The target is a polyhydroxyalkanoic acid system protein from a Halobacteriovoraceae bacterium: MDKTIQYDKTANKDEAYEAVKKAITPETIAKFKVSADLDYRDGDKKILAKGKGFELKIDFMEDQLGIDLSLSFMLKPFKPKIIEGLEKQLVRIV

The starting binder is a nanobody, numbered sequentially along its chain: QVQLVESGGGLVQAGGSLRLSCAASGSPVSELLMGWYRQAPGKQRELVAAILFDIPPQYADSVKGRFTLSRDNAKNTVYLQMNSLKPEDTAVYYCNVIFSGEYWGQGTQVTVSS

Co-folded model of the target and the binder:
Amino acid sequence: MDKTIQYDKTANKDEAYEAVKKAITPETIAKFKVSADLDYRDGDKKILAKGKGFELKIDFMEDQLGIDLSLSFMLKPFKPKIIEGLEKQLVRIV
Amino acid sequence: QVQLVESGGGLVQAGGSLRLSCAASGSPVSELLMGWYRQAPGKQRELVAAILFDIPPQYADSVKGRFTLSRDNAKNTVYLQMNSLKPEDTAVYYCNVIFSGEYWGQGTQVTVSS
Repeated sequence: MDKTIQYDKTANKDEAYEAVKKAITPETIAKFKVSADLDYRDGDKKILAKGKGFELKIDFMEDQLGIDLSLSFMLKPFKPKIIEGLEKQLVRIV
Repeated sequence: QVQLVESGGGLVQAGGSLRLSCAASGSPVSELLMGWYRQAPGKQRELVAAILFDIPPQYADSVKGRFTLSRDNAKNTVYLQMNSLKPEDTAVYYCNVIFSGEYWGQGTQVTVSS
């Protein structure tokens, strides 16, 4: 688990999952020109994104979500800042 | 659909400065995750500067304090101001849309003589 984020604007994992699912869509990633396949696992409350140079897993737990980010060699040195940027976006939602 | 054109490379003495430009078309640079990479002979391509989301520009430790990444939205262009250049900075420099898997420009050669 690279990062965890406590829910603040959502009451539970179901609300947090739906809020993030609505924010992370094929349309939003296409706007950033990010190449990724999205896998929404409604039953497990997990979101998986596999893309060029990264694999992102978001696990929704009772009171927090967890982030796991894998990066290609070129991007690894920037992992802490990529996580910080992702966290900044997610805290505005959950 | 996004095209990137690098320019501004050249030969410079150690301690000198260069400004690289990355002109974009097909999408506003304000909406892109933009990075400058470099590749020296016999080495892996590395990310040296990036604008990610709405955090301040980020830099590799090897260039921090010497390189400055900026955007000019009116010209749809990203710049890399390189100061206090060292021979170790010699490389082909590329701009790219991070996580796109494509949209690489041709690169621009920077050569720093001792």

The site combines a largely hydrophobic helical surface, including target Met74, Leu75, Phe78 and Ile82, with a loop running from Lys33 to Ser35. Binder Phe99, in CDR3, lies against target Val34, Phe54, Leu71, Leu75 and Ile82, and its backbone hydrogen-bonds to that of target Ser35. CDR2 extends along the helical surface to target Gln89 and Arg92, while framework residues cover target Met74. All structures and outcomes here are computed, with predictions standing in for experiments.

## Candidate 1: F99L+S100Y+Y103M

The F99L+S100Y+Y103M variant is predicted to keep roughly the affinity of the starting design, which remains the running best. Binder Leu99 retains the backbone hydrogen bond but, of the hydrophobic cluster, touches only target Phe54. Binder Tyr100 meets target Lys33, and position 103 stays free. The binder also shifts, gaining contacts with target Phe78 that may offset the losses.

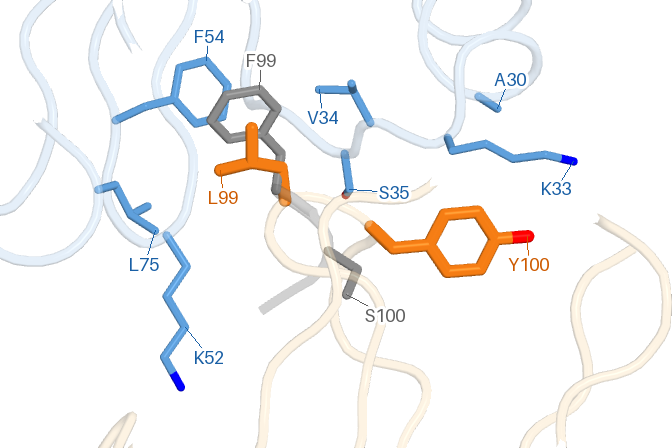
F99L and S100Y near target Lys33, Ser35 and Phe54, with old side chains gray, new ones orange and target residues blue. Each close-up shows one of several predicted models, with close polar atoms joined by dashes; some don't hold up in repeat predictions, and the text doesn't count them.

## Candidate 2: E31P

Introduce E31P and the prediction is a steep decline in binding, so the change is dropped. Binder Glu31, in CDR1, rests against target Lys31, whereas the proline variant cannot be placed reliably. Proline removes a negative charge beside that lysine and constrains the backbone; either could be responsible.

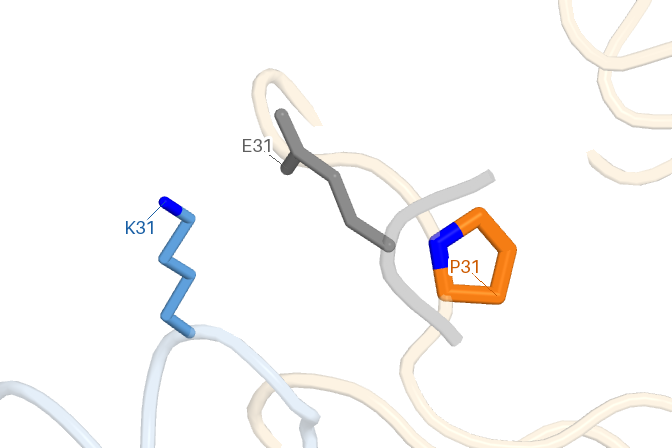
E31P beside target Lys31, with the variant laid onto the earlier pose.

## Candidate 3: F53L

The expectation is that F53L strengthens binding, and it becomes the running best. Binder Phe53, in CDR2, lies against target Gly85 and Gln89; Leu53 instead meets target Lys81. The binder moves, bringing its Leu33 and Leu52 onto target Phe78 and giving up contacts with target Phe73 and Lys33. The smaller side chain may let CDR2 settle better, although a similar exchange of contacts brings no gain in candidate 1.

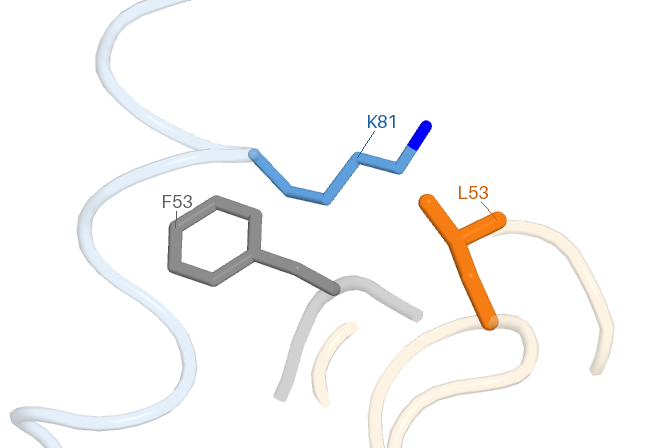
F53L beside target Lys81, with the old binder laid onto the new pose.

## Candidate 4: L52Y

L52Y is modelled to leave the binder better able to bind, and is carried forward. Binder Leu52 touches only target Phe78, while Tyr52 also reaches target Lys81 and Ile82. Binder Leu33 gains a contact with that isoleucine too. A broad aromatic ring plausibly suits this patch because it can cover both hydrophobic side chains and the aliphatic stem of the lysine.

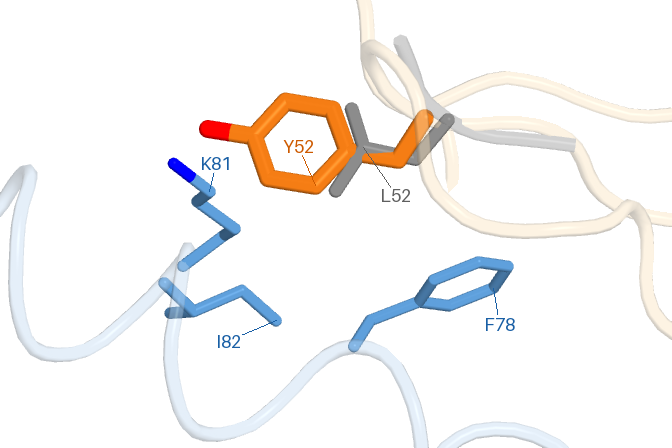
L52Y among target Phe78, Lys81 and Ile82.

## Candidate 5: S100Y

The S100Y variant is expected to match the affinity of the running best, and is not kept. Binder Ser100 hydrogen-bonds to the backbone of target Lys33; tyrosine replaces this bond with packing against target Lys33 and Val34. Binder Leu33 also loses target Ile82. The gains and losses appear to balance.

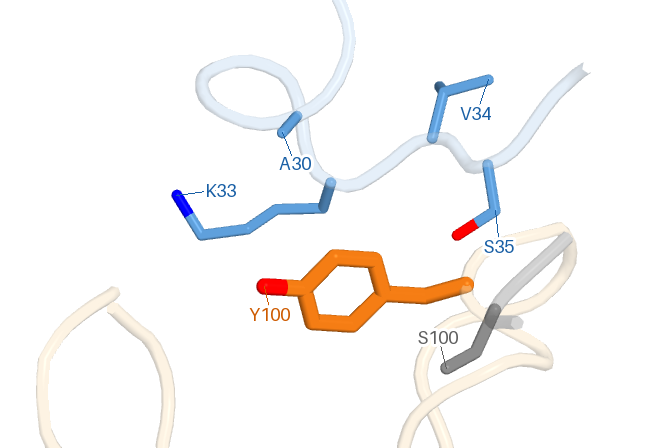
S100Y beside target Lys33, Val34 and Ser35.

## Candidate 6: S100D

With S100D comes a sharp decline in predicted binding, and the running best stands. No dependable binding geometry emerges. Aspartate cannot donate a hydrogen bond as the serine hydroxyl can, but tyrosine gives up the bond to target Lys33 without penalty. A likelier cause is a negative charge pressed near the target's backbone carbonyls, despite the neighbouring lysines.

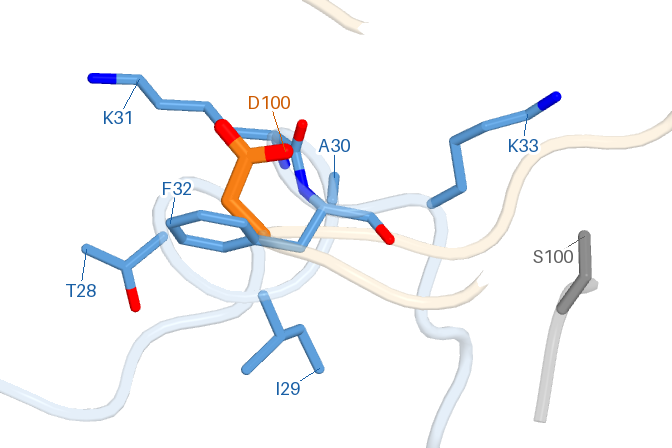
S100D near target Lys31, Phe32 and Lys33, with the variant laid onto the earlier pose.

## Candidate 7: S27T

The prediction is that S27T leaves binding essentially unchanged, and it is not adopted. Neither serine nor threonine at this CDR1 position makes lasting contact with the target, so the added methyl group has little to act on.

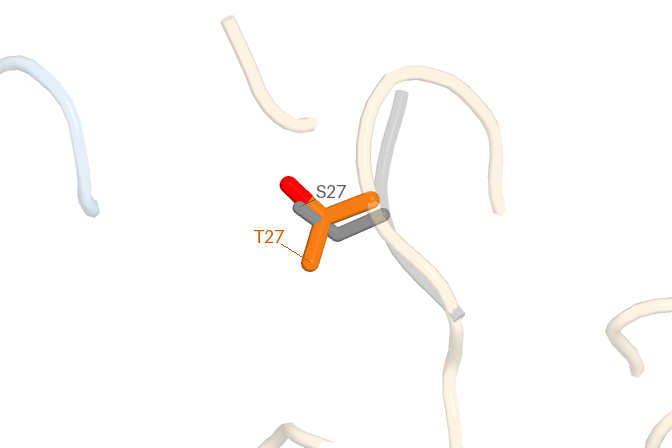
S27T, with no target residue close enough to be drawn.

## Candidate 8: L33D+A50V+Y103L

L33D+A50V+Y103L is computed to leave the binder less able to bind, and is set aside. Binder Asp33 keeps target Phe78 but loses Ile82, binder Val50 adds target Met74, and position 103 still only grazes target Lys33. The binder shifts, and its Tyr52 and Leu53 leave target Lys81. A carboxylate against a hydrophobic patch is a plausible liability, though no single change can be blamed.

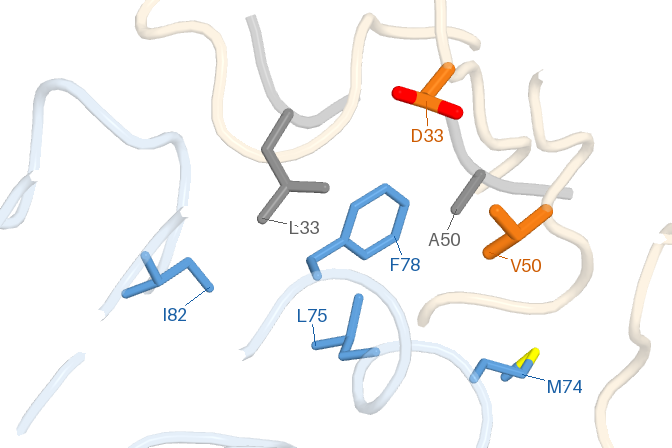
A50V and L33D near target Met74, Phe78 and Ile82.

## Candidate 9: I55Y

The I55Y variant is predicted to lose affinity, so isoleucine stays. Both side chains at this CDR2 position touch target Pro77, Phe78 and Lys81, so the contacts alone do not explain the loss. The larger ring finds no new partner and may simply fit less comfortably.

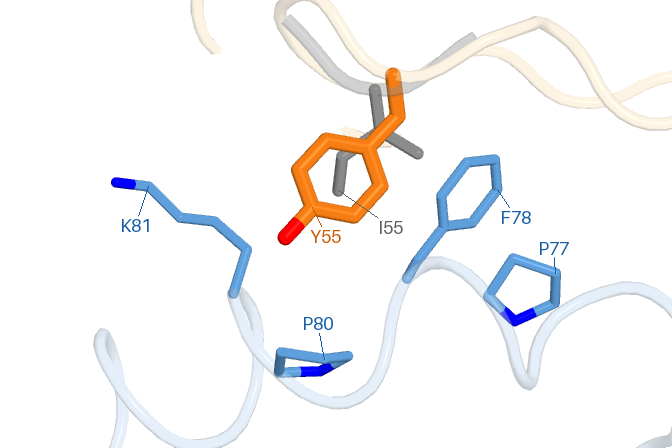
I55Y beside target Pro77, Phe78 and Lys81.

## Candidate 10: S27T+S100Y+E102T

Introduce S27T+S100Y+E102T and there is no appreciable shift in modelled binding; none of the changes is kept. Binder Thr27 remains away from the target, and Thr102, in CDR3, only brushes target Ser35. Binder Tyr100 again trades a hydrogen bond for packing on target Lys33, while binder Leu33 loses target Ile82, much as with S100Y alone.

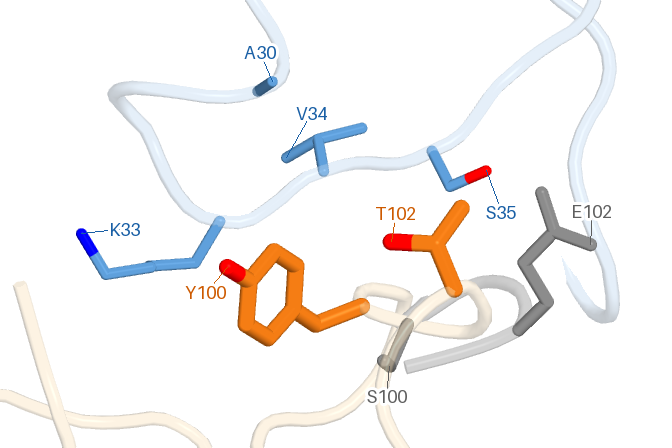
S100Y and E102T near target Lys33, Val34 and Ser35.

## Candidate 11: Y52H+I98T+Y103R

The expectation is that Y52H+I98T+Y103R weakens binding, and the running best is retained. Binder His52 holds target Phe78 but no longer reaches Lys81 or Ile82. Binder Thr98 still touches target Leu75, with a more polar side chain than isoleucine, and Arg103 finds no stable partner. Reduced hydrophobic coverage could account for the result, but the individual effects are not separable.

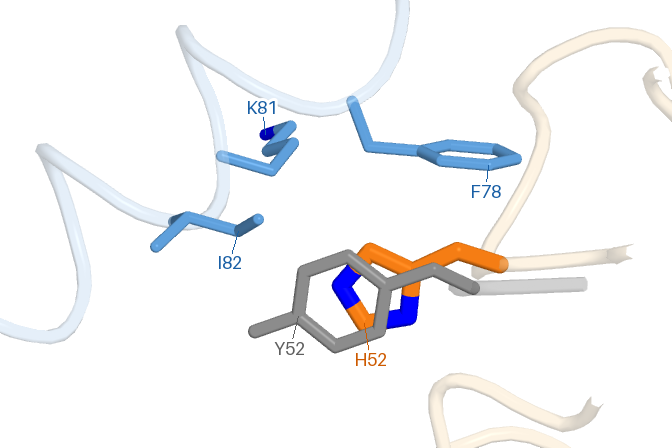
Y52H near target Phe78, Lys81 and Ile82.

## Candidate 12: Y52M

Y52M is predicted to leave the binder less able to bind, and tyrosine is retained. Binder Met52 touches target Phe78 and Ile82 but misses Lys81, and binder Leu33 loses target Ile82. This single change suggests that hydrophobicity is not enough: a flat, rigid ring seems to fill the space better than a flexible chain.

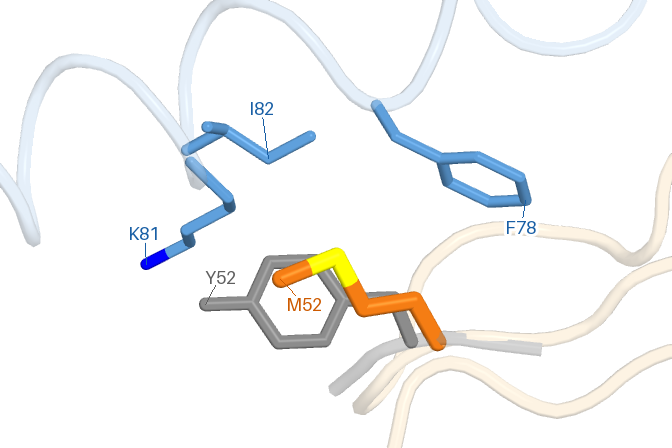
Y52M near target Phe78, Lys81 and Ile82.

## Candidate 13: L33I+I55V+E102T

The L33I+I55V+E102T variant is expected to gain affinity, and becomes the running best. Binder Ile33 preserves the contacts with target Phe78 and Ile82, and Thr102 makes no lasting contact. Binder Val55 keeps target Pro77 and Phe78 but releases Lys81, which now forms a salt bridge with binder Asp54. Binder Leu32 also regains target Lys33. The shorter valine may make room for the ion pair, although the credit belongs to the combination.

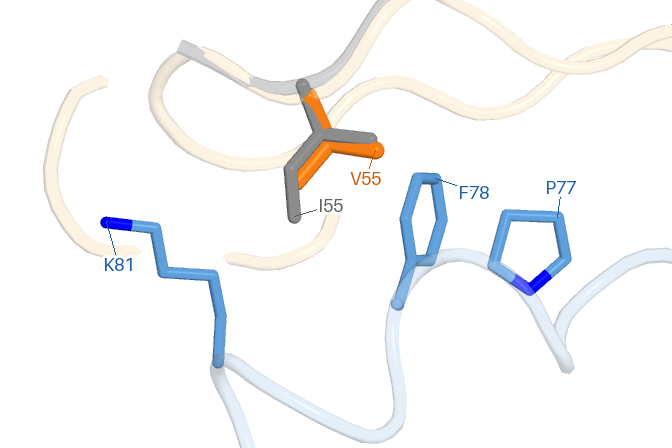
I55V beside target Pro77, Phe78 and Lys81.

## Candidate 14: S100Y

Make the S100Y change on this background and predicted binding hardly moves, so serine stays. Binder Ser100 now only skims target Lys33, Val34 and Ser35, whereas tyrosine lies against Lys33 and Val34. The added packing brings no evident benefit, perhaps because the ring remains partly exposed.

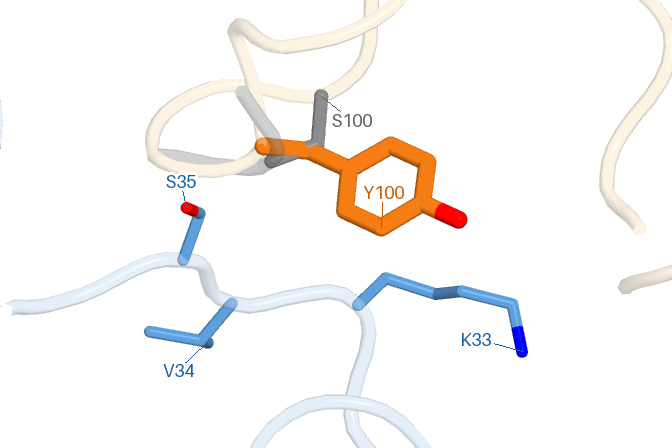
S100Y beside target Lys33, Val34 and Ser35.

## Candidate 15: Y52W+Y59F+S100K

The prediction is that Y52W+Y59F+S100K greatly weakens binding, and it is discarded. Before the changes, binder Tyr52 covers target Phe78 and Lys81, while binder Tyr59 grazes target Met74 and Ser100 skims the target loop. Afterwards the complex cannot be modelled with confidence. Tryptophan may crowd the helix, or the new lysine may repel target Lys33, but neither explanation is tested alone.

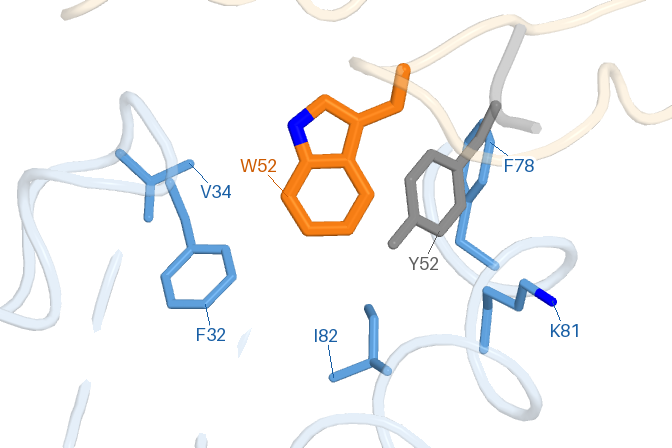
Y52W near target Phe78, Lys81 and Ile82.

## Candidate 16: I33P+Y52M+F99L

I33P+Y52M+F99L is modelled to leave the binder far less able to bind, and is not carried forward. Binder Pro33 loses target Phe78 and Ile82. Binder Leu99 keeps only target Phe54, without the backbone hydrogen bond to target Ser35. Binder Met52 touches target Phe78, Lys81 and Ile82, but Y52M is already unfavorable alone. The size of the loss may reflect weakening in all three CDRs at once.

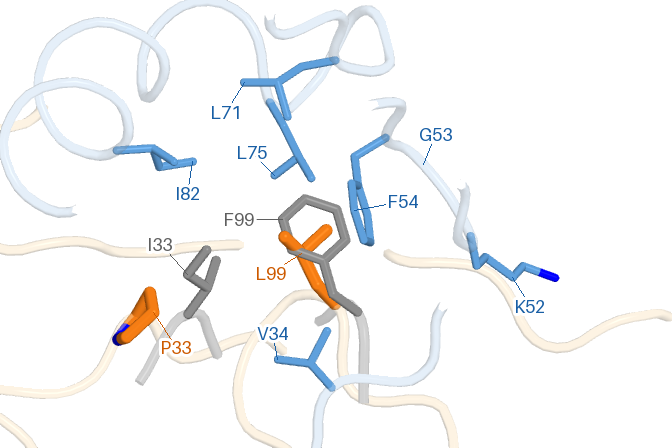
F99L and I33P near target Phe54, Leu75 and Ile82.

## Candidate 17: F99M

The F99M variant is predicted to keep about the same affinity, and is not adopted. Binder Met99 retains target Phe54 and the backbone bond to Ser35, but gives up target Gly53, Leu71 and Leu75. Binder Leu47 and Gln58 also lose contacts. That so much packing can go suggests that the backbone pairing matters more than the ring.

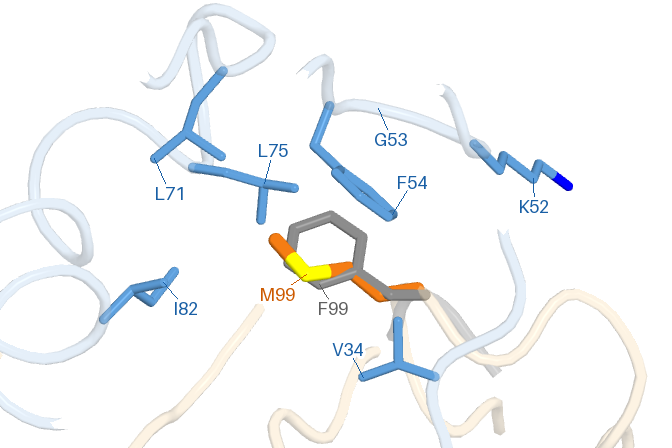
F99M near target Gly53, Phe54, Leu71 and Leu75.

## The resulting design

The overall best is candidate 13, which carries L33I+L52Y+F53L+I55V+E102T: QVQLVESGGGLVQAGGSLRLSCAASGSPVSELIMGWYRQAPGKQRELVAAIYLDVPPQYADSVKGRFTLSRDNAKNTVYLQMNSLKPEDTAVYYCNVIFSGTYWGQGTQVTVSS

It is predicted to bind far better than the starting design, with moderate confidence in the modelled interface.

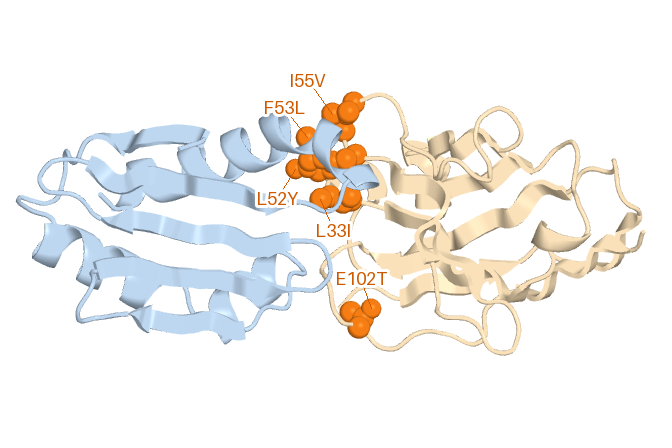
The final complex, with the target pale blue, the binder pale orange and side chains that differ from the start as orange spheres.

The predictions favor a hydrophobic surface built around target Phe78. On the binder, this means a branched aliphatic residue at 33, tyrosine at 52 in preference to leucine or methionine, leucine over phenylalanine at 53, and a compact side chain such as valine at 55. Binder Asp54 adds a salt bridge to target Lys81, while binder Leu47 and Ile98 cover target Leu75.

At the target loop, the predictions favor a hydrophobic residue at binder position 99, phenylalanine or methionine, with its backbone paired to target Ser35. Binder position 100 accepts uncharged serine or tyrosine, and threonine at 27 makes no difference.

The clearest things to avoid are proline at 31, aspartate at 100 and tyrosine at 55. Aspartate or proline at 33, histidine or tryptophan at 52, threonine at 98 and lysine at 100 are also suspect, although they appear only in combinations predicted to weaken binding.